Q: The only tryptophan in the target, a DUF2171 domain-containing protein from a Deltaproteobacteria bacterium, lies on a strand in the site facing a 91-residue minibinder.

The target sequence is MDNQDRPAPPAASAPADQFYRGRIVRLSSGRQSGVVQSYSTGREIPFAFAHVVVLGDKRRFDDLHIATEVAYDVSWTSSGLRISVMKILN

The starting binder is MLSVRLERVPSDRPYRYRYEVRDERGRVVAFGNIIFVRDGDEVLAIFEFELDKDGRRLEVIVKMRLSPDRPILSEEELIREVRRLAEELLR

How do they meet?

A: Mostly through the binder's strands, which reach that tryptophan, W76, and a hydrophobic patch formed by the target's F19, V53, L55 and V85. All structures and outcomes here come from computer prediction, not from an assay. Each mutant is made from the current lead, initially the starting binder, and compared with it.

Q: The binder's D39 touches the target's L55, hydrogen-bonds to the G56 backbone and forms a salt bridge with R59. Is D39V a gain, a loss or neutral?

A: A large predicted loss. Valine keeps the L55 contact but cannot make either polar interaction, which probably explains the drop.

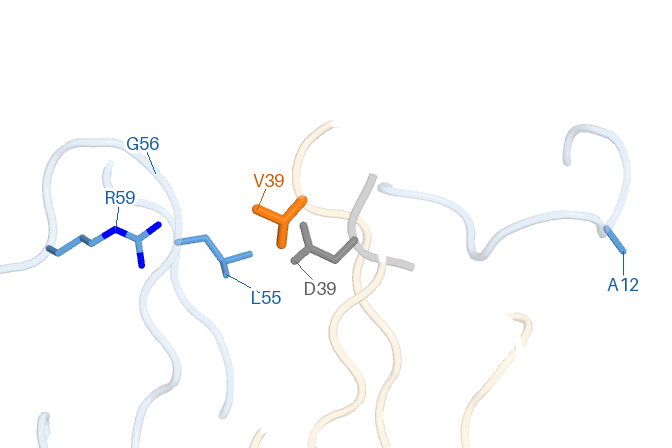
D39V is shown near the target's L55, G56 and R59, with the old side chain gray, the new one orange and target residues blue. Only one of the repeated predictions is pictured each time, with dashes for its possible hydrogen bonds; the discussion ignores those that don't recur across predictions.

Q: The binder's R13 rests on the target's Y20 and pairs with D73, while its R38 grazes F19 and L55. Is R13D/R38Y affinity-enhancing, affinity-reducing or neutral?

A: Strongly affinity-reducing in the prediction, with no reliable pose. Aspartate may be repelled by the target's D73, but the two mutations cannot be separated.

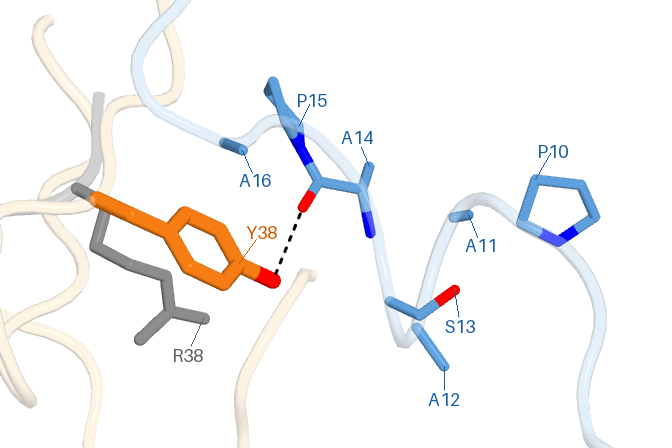
R38Y is shown with target residues P10 through A16.

Q: The binder's N33 hydrogen-bonds to the target's W76 backbone, and its E48 to S75. True or false: N33D/E48Q strengthens binding?

A: False; predicted binding weakens. D33 only brushes the target's V74, S75 and W76, Q48 lies against S84, and the binder's V37 leaves V85. Both hydrogen bonds disappear, and either loss could matter.

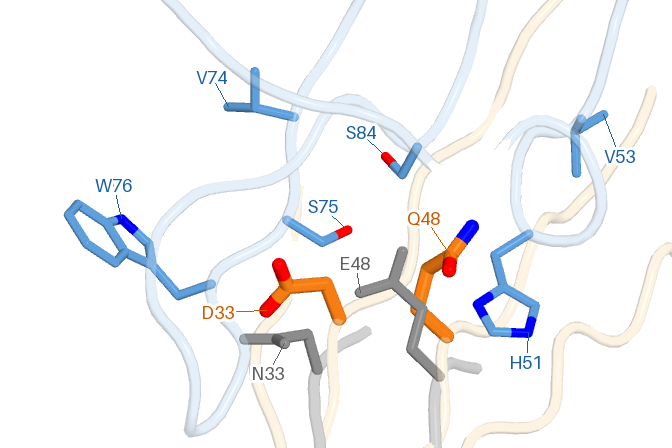
N33D/E48Q is shown with target residues including S75, W76 and S84.

Q: The binder's F31 has only slight contact with the target's S78. Would binding be better or worse after F31Q?

A: Neither; it is predicted to be similar, and the lead stays. Glutamine grazes S78 too, so the ring seems to add little. Elsewhere, the binder's F36 meets the target's P15, while its R13 leaves Y20.

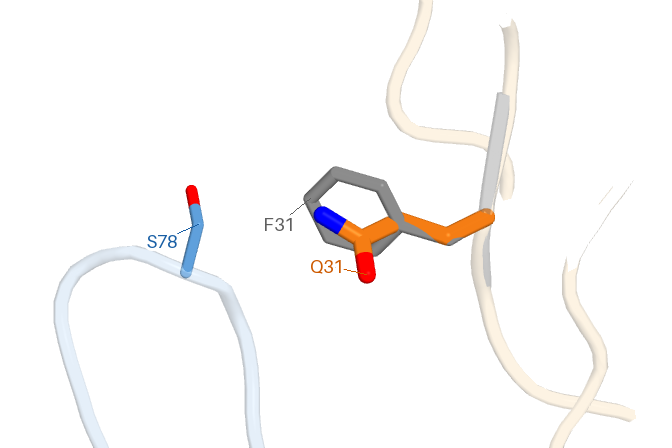
F31Q is shown by the target's S78, with the old binder overlaid on the new pose.

Q: Take R13E, replacing the arginine that contacts the target's Y20 and D73. Gain, loss or neutral?

A: A predicted loss. Glutamate hydrogen-bonds to Y20 but puts negative charge near D73. The pose shifts and the binder's N33 loses its bond to W76, plausibly because attraction has become repulsion.

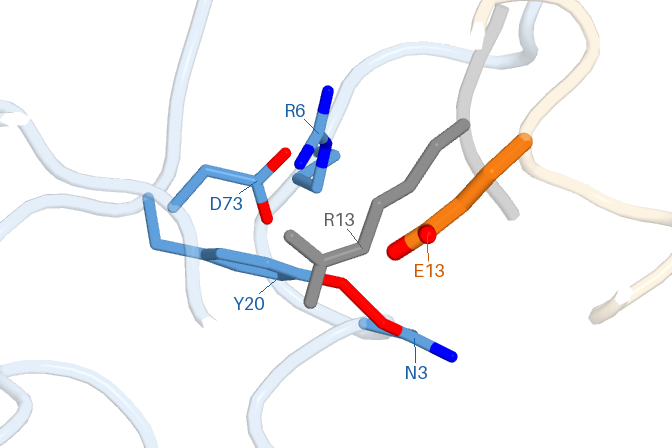
R13E is shown near the target's Y20 and D73, with the old binder overlaid on the new pose.

Q: The binder's L44 just reaches the target's L55. How would you classify L44F?

A: As affinity-reducing, by the prediction. The ring does pack against L55, but the binder's K63 now sits near the target's R59. That meeting of positive charges may offset the added packing.

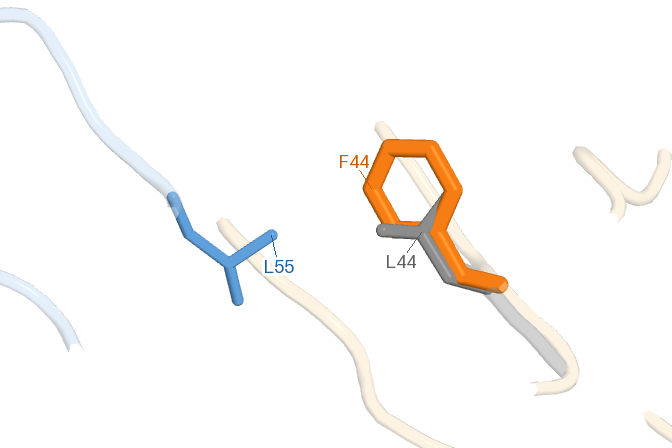
L44F is shown beside the target's L55.

Q: The binder's V37 nestles against the target's F19, L55 and V85, and its I46 against V53. True or false: V37A/I46T strengthens binding?

A: False; predicted binding is far weaker, and no dependable pose emerges. Both side chains shrink and one turns polar, so together they probably cover the hydrophobic patch too poorly.

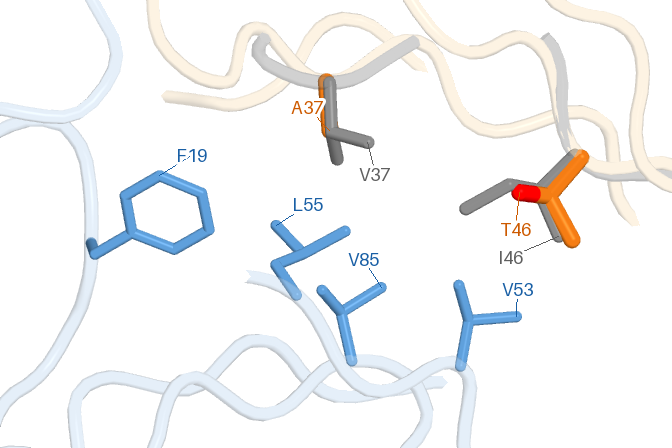
V37A/I46T is overlaid on the earlier pose, with the target's F19, V53, L55 and V85.

Q: V37S/I61E changes that same valine and an isoleucine resting on the target's H51. Better or worse?

A: Much worse in the model, again without a trustworthy pose. Polar groups are costly to bury against nonpolar surfaces, a likely cause, though neither mutation is isolated.

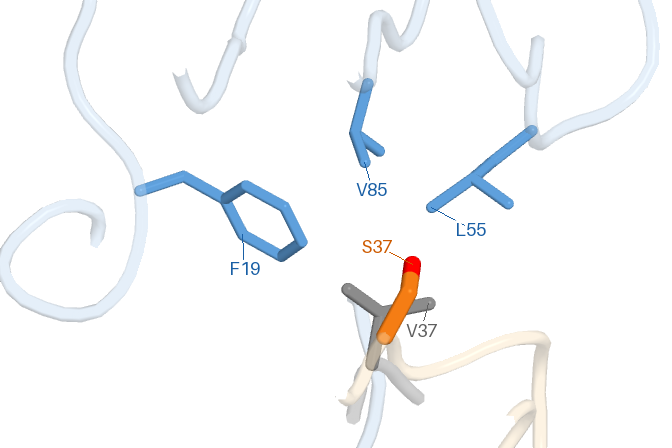
V37S is overlaid on the earlier pose, with the target's F19, L55 and V85.

Q: What label does D39P get, replacing the aspartate that meets the target's L55, G56 and R59?

A: A large predicted loss, with no convincing placement. Like valine, proline lacks the carboxylate, and its constrained backbone may also distort the strand.

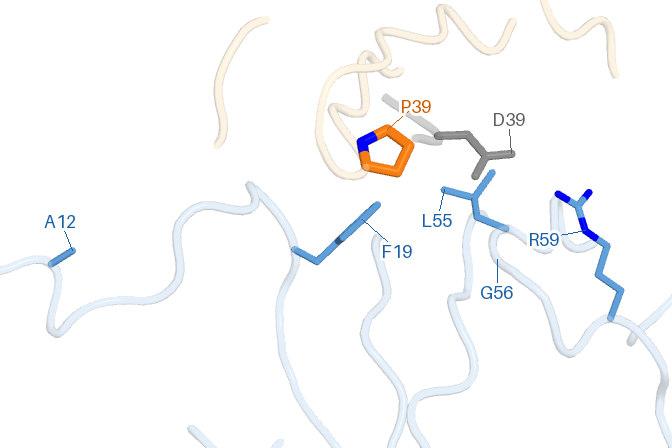
D39P is shown with target residues including L55, G56 and R59.

Q: R13E/E48A alters the arginine at the target's Y20 and D73 and the glutamate bonded to S75. Enhancing, reducing or neutral?

A: Strongly affinity-reducing, as modelled, and the pose is uncertain. R13E alone does less harm, suggesting that the binder's E48 contributes, at least once the arginine is gone.

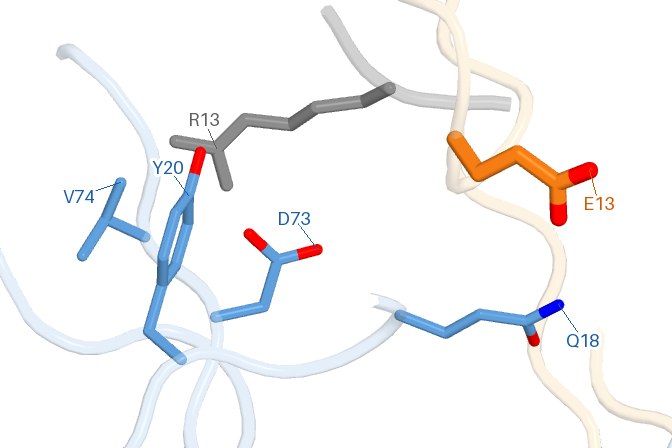
R13E is overlaid on the earlier pose, with the target's Q18, Y20, D73 and V74.

Q: The binder's R8, in its first strand, has no steady contact with the target. True or false: R8P strengthens binding?

A: True, predicted binding improves, and this becomes the current lead. Proline makes no steady contact either, but the binder's Y15 gains a bond to the target's A12 backbone and its F36 meets the target's P15. The binder's D39 picks up K87 and loses its bridge to R59. The effect looks indirect, perhaps through shaping the nearby loop.

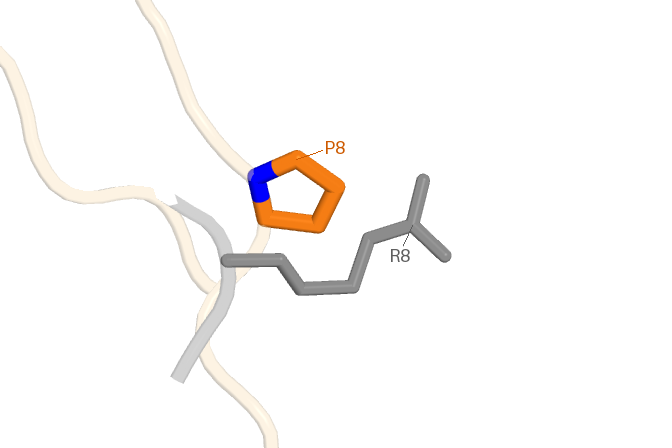
R8P is shown with no target residue close enough to draw.

Q: The binder's P14, in that loop, also lacks a steady contact. Better or worse after P14N?

A: Neither; the prediction is about level, so the proline stays. Asparagine bonds to the target's Q18 backbone and D73 and touches F19. However, the binder's D12, R13 and Y15 each lose a hydrogen bond, so the changes may cancel.

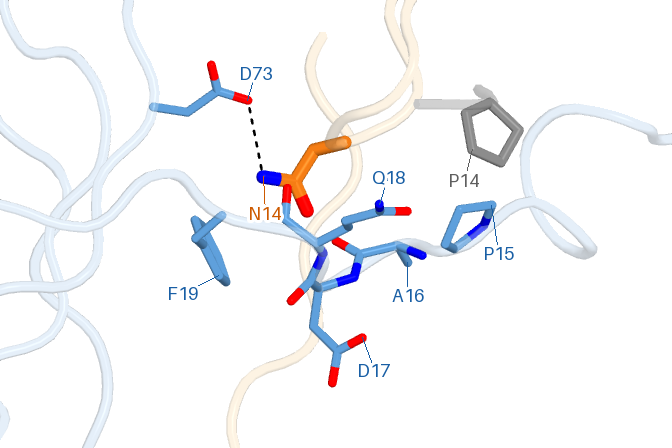
P14N is shown near the target's Q18, F19 and D73, with the old binder overlaid on the new pose.

Q: The binder's Y15 bonds to the target's A12 backbone and lies over its A14 and P15. Is Y15P a gain, a loss or neutral?

A: A predicted loss. Proline holds no steady contact, and the binder's N33 loses its bond to W76, although some contacts form elsewhere. The tyrosine probably helps secure this alanine- and proline-rich target loop.

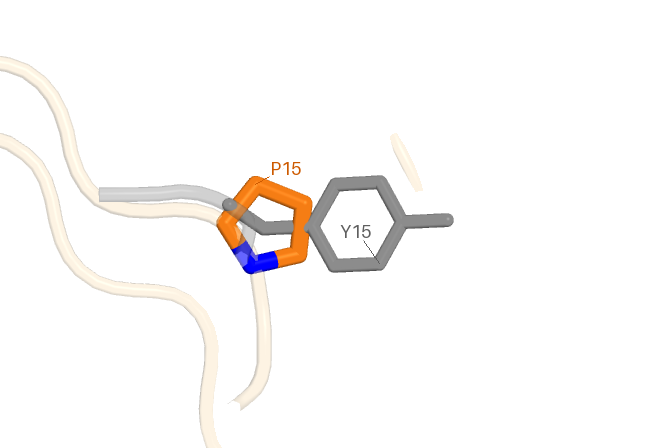
Y15P is shown with the old binder overlaid on the new pose and no target residue close enough to draw.

Q: In the current lead, the binder's I61 only skims the target's H51 and V53. How would you classify I61V?

A: Affinity-enhancing in the prediction, so the lead is now R8P/I61V. Valine settles against H51, and the binder's R38 gains a backbone hydrogen bond with the target's A16. Trimming one carbon may allow a closer fit while keeping the branched shape that suits a strand.

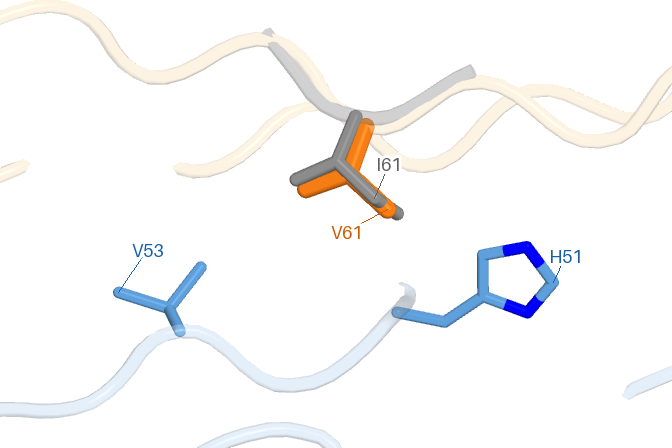
I61V is shown beside the target's H51 and V53.

Q: Besides that backbone bond, the binder's R38 touches the target's D17. True or false: R38M strengthens binding?

A: False; it is expected to weaken. Methionine merely grazes the target's A16, F19 and L55, and two salt bridges vanish: binder D39 to target K87, and binder E42 to target R59. A positive charge near the acidic D17 may help hold this region in place.

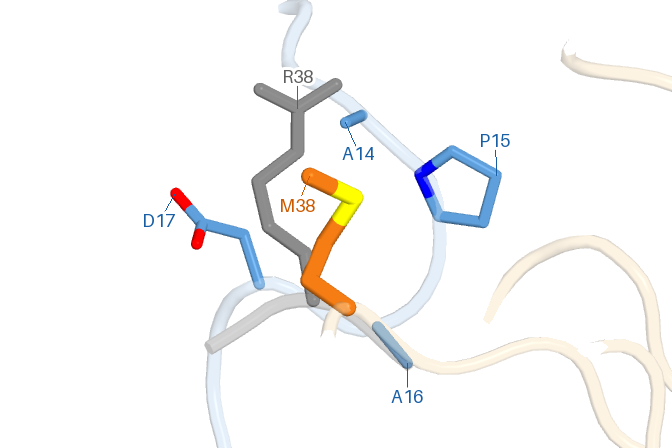
R38M is shown with the target's A14, P15, A16 and D17.

Q: The binder's R13 now bonds to the target's Q18 backbone and contacts F19 and Y20, while its E48 still bonds to S75. Better or worse after R13Y/E48Y?

A: Far worse, the model suggests. Y13 packs along the target's Q18 to Y20 and Y48 against S84, both making hydrogen bonds to backbone. Yet the S75 bond goes, as do binder D12's bond to Y20 and binder N33's to W76. The two rings may displace more useful contacts than they supply.

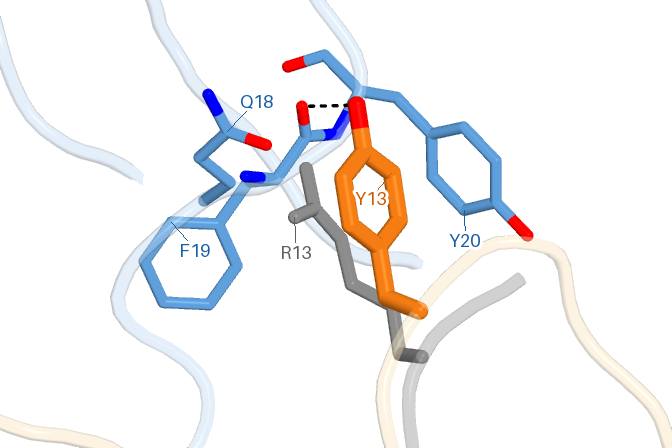
R13Y is shown by the target's Q18, F19 and Y20, with the old binder overlaid on the new pose.

Q: The binder's N33 bonds to the target's W76 backbone, and its D39 touches L55 and pairs with K87. Gain, loss or neutral for N33Y/D39W?

A: A large predicted loss. Y33 rests on the target's W76, and W39 spreads over F19, L55, A71, K87 and L89. The broader packing apparently cannot replace a hydrogen bond and a salt bridge, though each mutation's share is unknown.

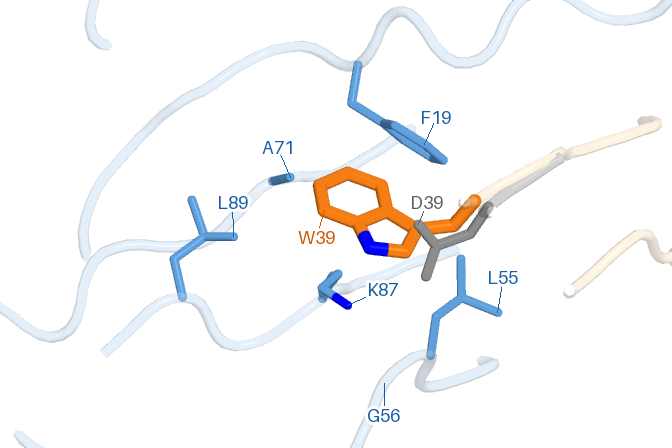
D39W is shown with target residues including F19, L55, K87 and L89.

Q: The binder's E59 hydrogen-bonds to the target's H51 and pairs with R82, while its helical E75 has no steady contact. How would you classify E59F/E75R?

A: As affinity-enhancing in the prediction, making it the current lead. F59 packs against the target's H51, T77 and R82, and R75 makes no steady contact. The binder's E48 now pairs with R82, and its E50 touches T77. Histidine and arginine both offer flat faces to a ring, a plausible explanation, but E75R may contribute too.

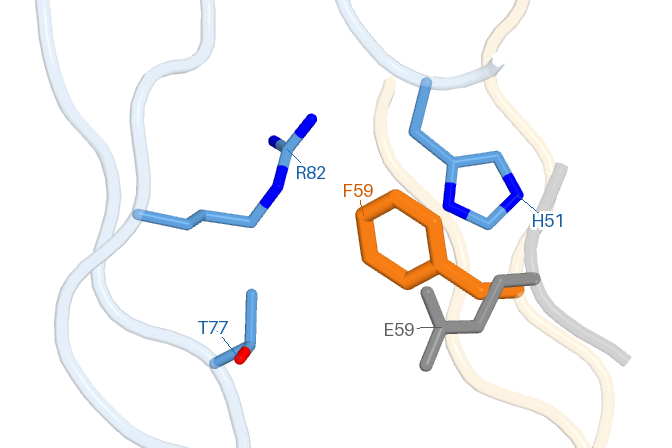
E59F is shown with the target's H51, T77 and R82.

Q: Which design is best overall?

A: R8P/E59F/I61V/E75R, which has a confidently modelled interface and is predicted to bind far better than the start.

Its sequence is MLSVRLEPVPSDRPYRYRYEVRDERGRVVAFGNIIFVRDGDEVLAIFEFELDKDGRRLFVVVKMRLSPDRPILSREELIREVRRLAEELLR

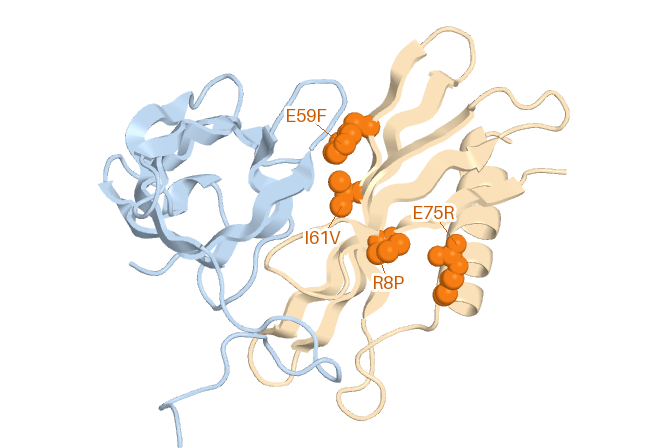
The final complex is shown with the target pale blue, the binder pale orange and side chains that differ from the start as orange spheres.

Q: What does this target want from a binder?

A: The predictions favor hydrophobic packing bordered by well-placed polar groups. The binder's V37 and I46 cover the target's F19 and V53, while its V61 and F59 meet H51. Of these, only the valine at 61 is supported by a single mutation.

Among polar binder positions, they favor aspartate at 39 near the target's L55 and K87, arginine at 38 by D17, and arginine at 13 along Q18 to Y20. The best design also keeps N33 bonded to the target's W76 backbone and E48 to S75 and R82, though these are changed only in pairs. Tyrosine at binder position 15 suits the target's A12 to P15 loop, and proline at 8 seems to help indirectly.

The predictions argue against acids at binder position 13, stripping the carboxylate from 39, proline at 15, phenylalanine at 44, and shrinking or polarizing the hydrophobic contacts in combination. They also caution against adding bulk simply to touch more surface, especially when it costs existing hydrogen bonds and salt bridges.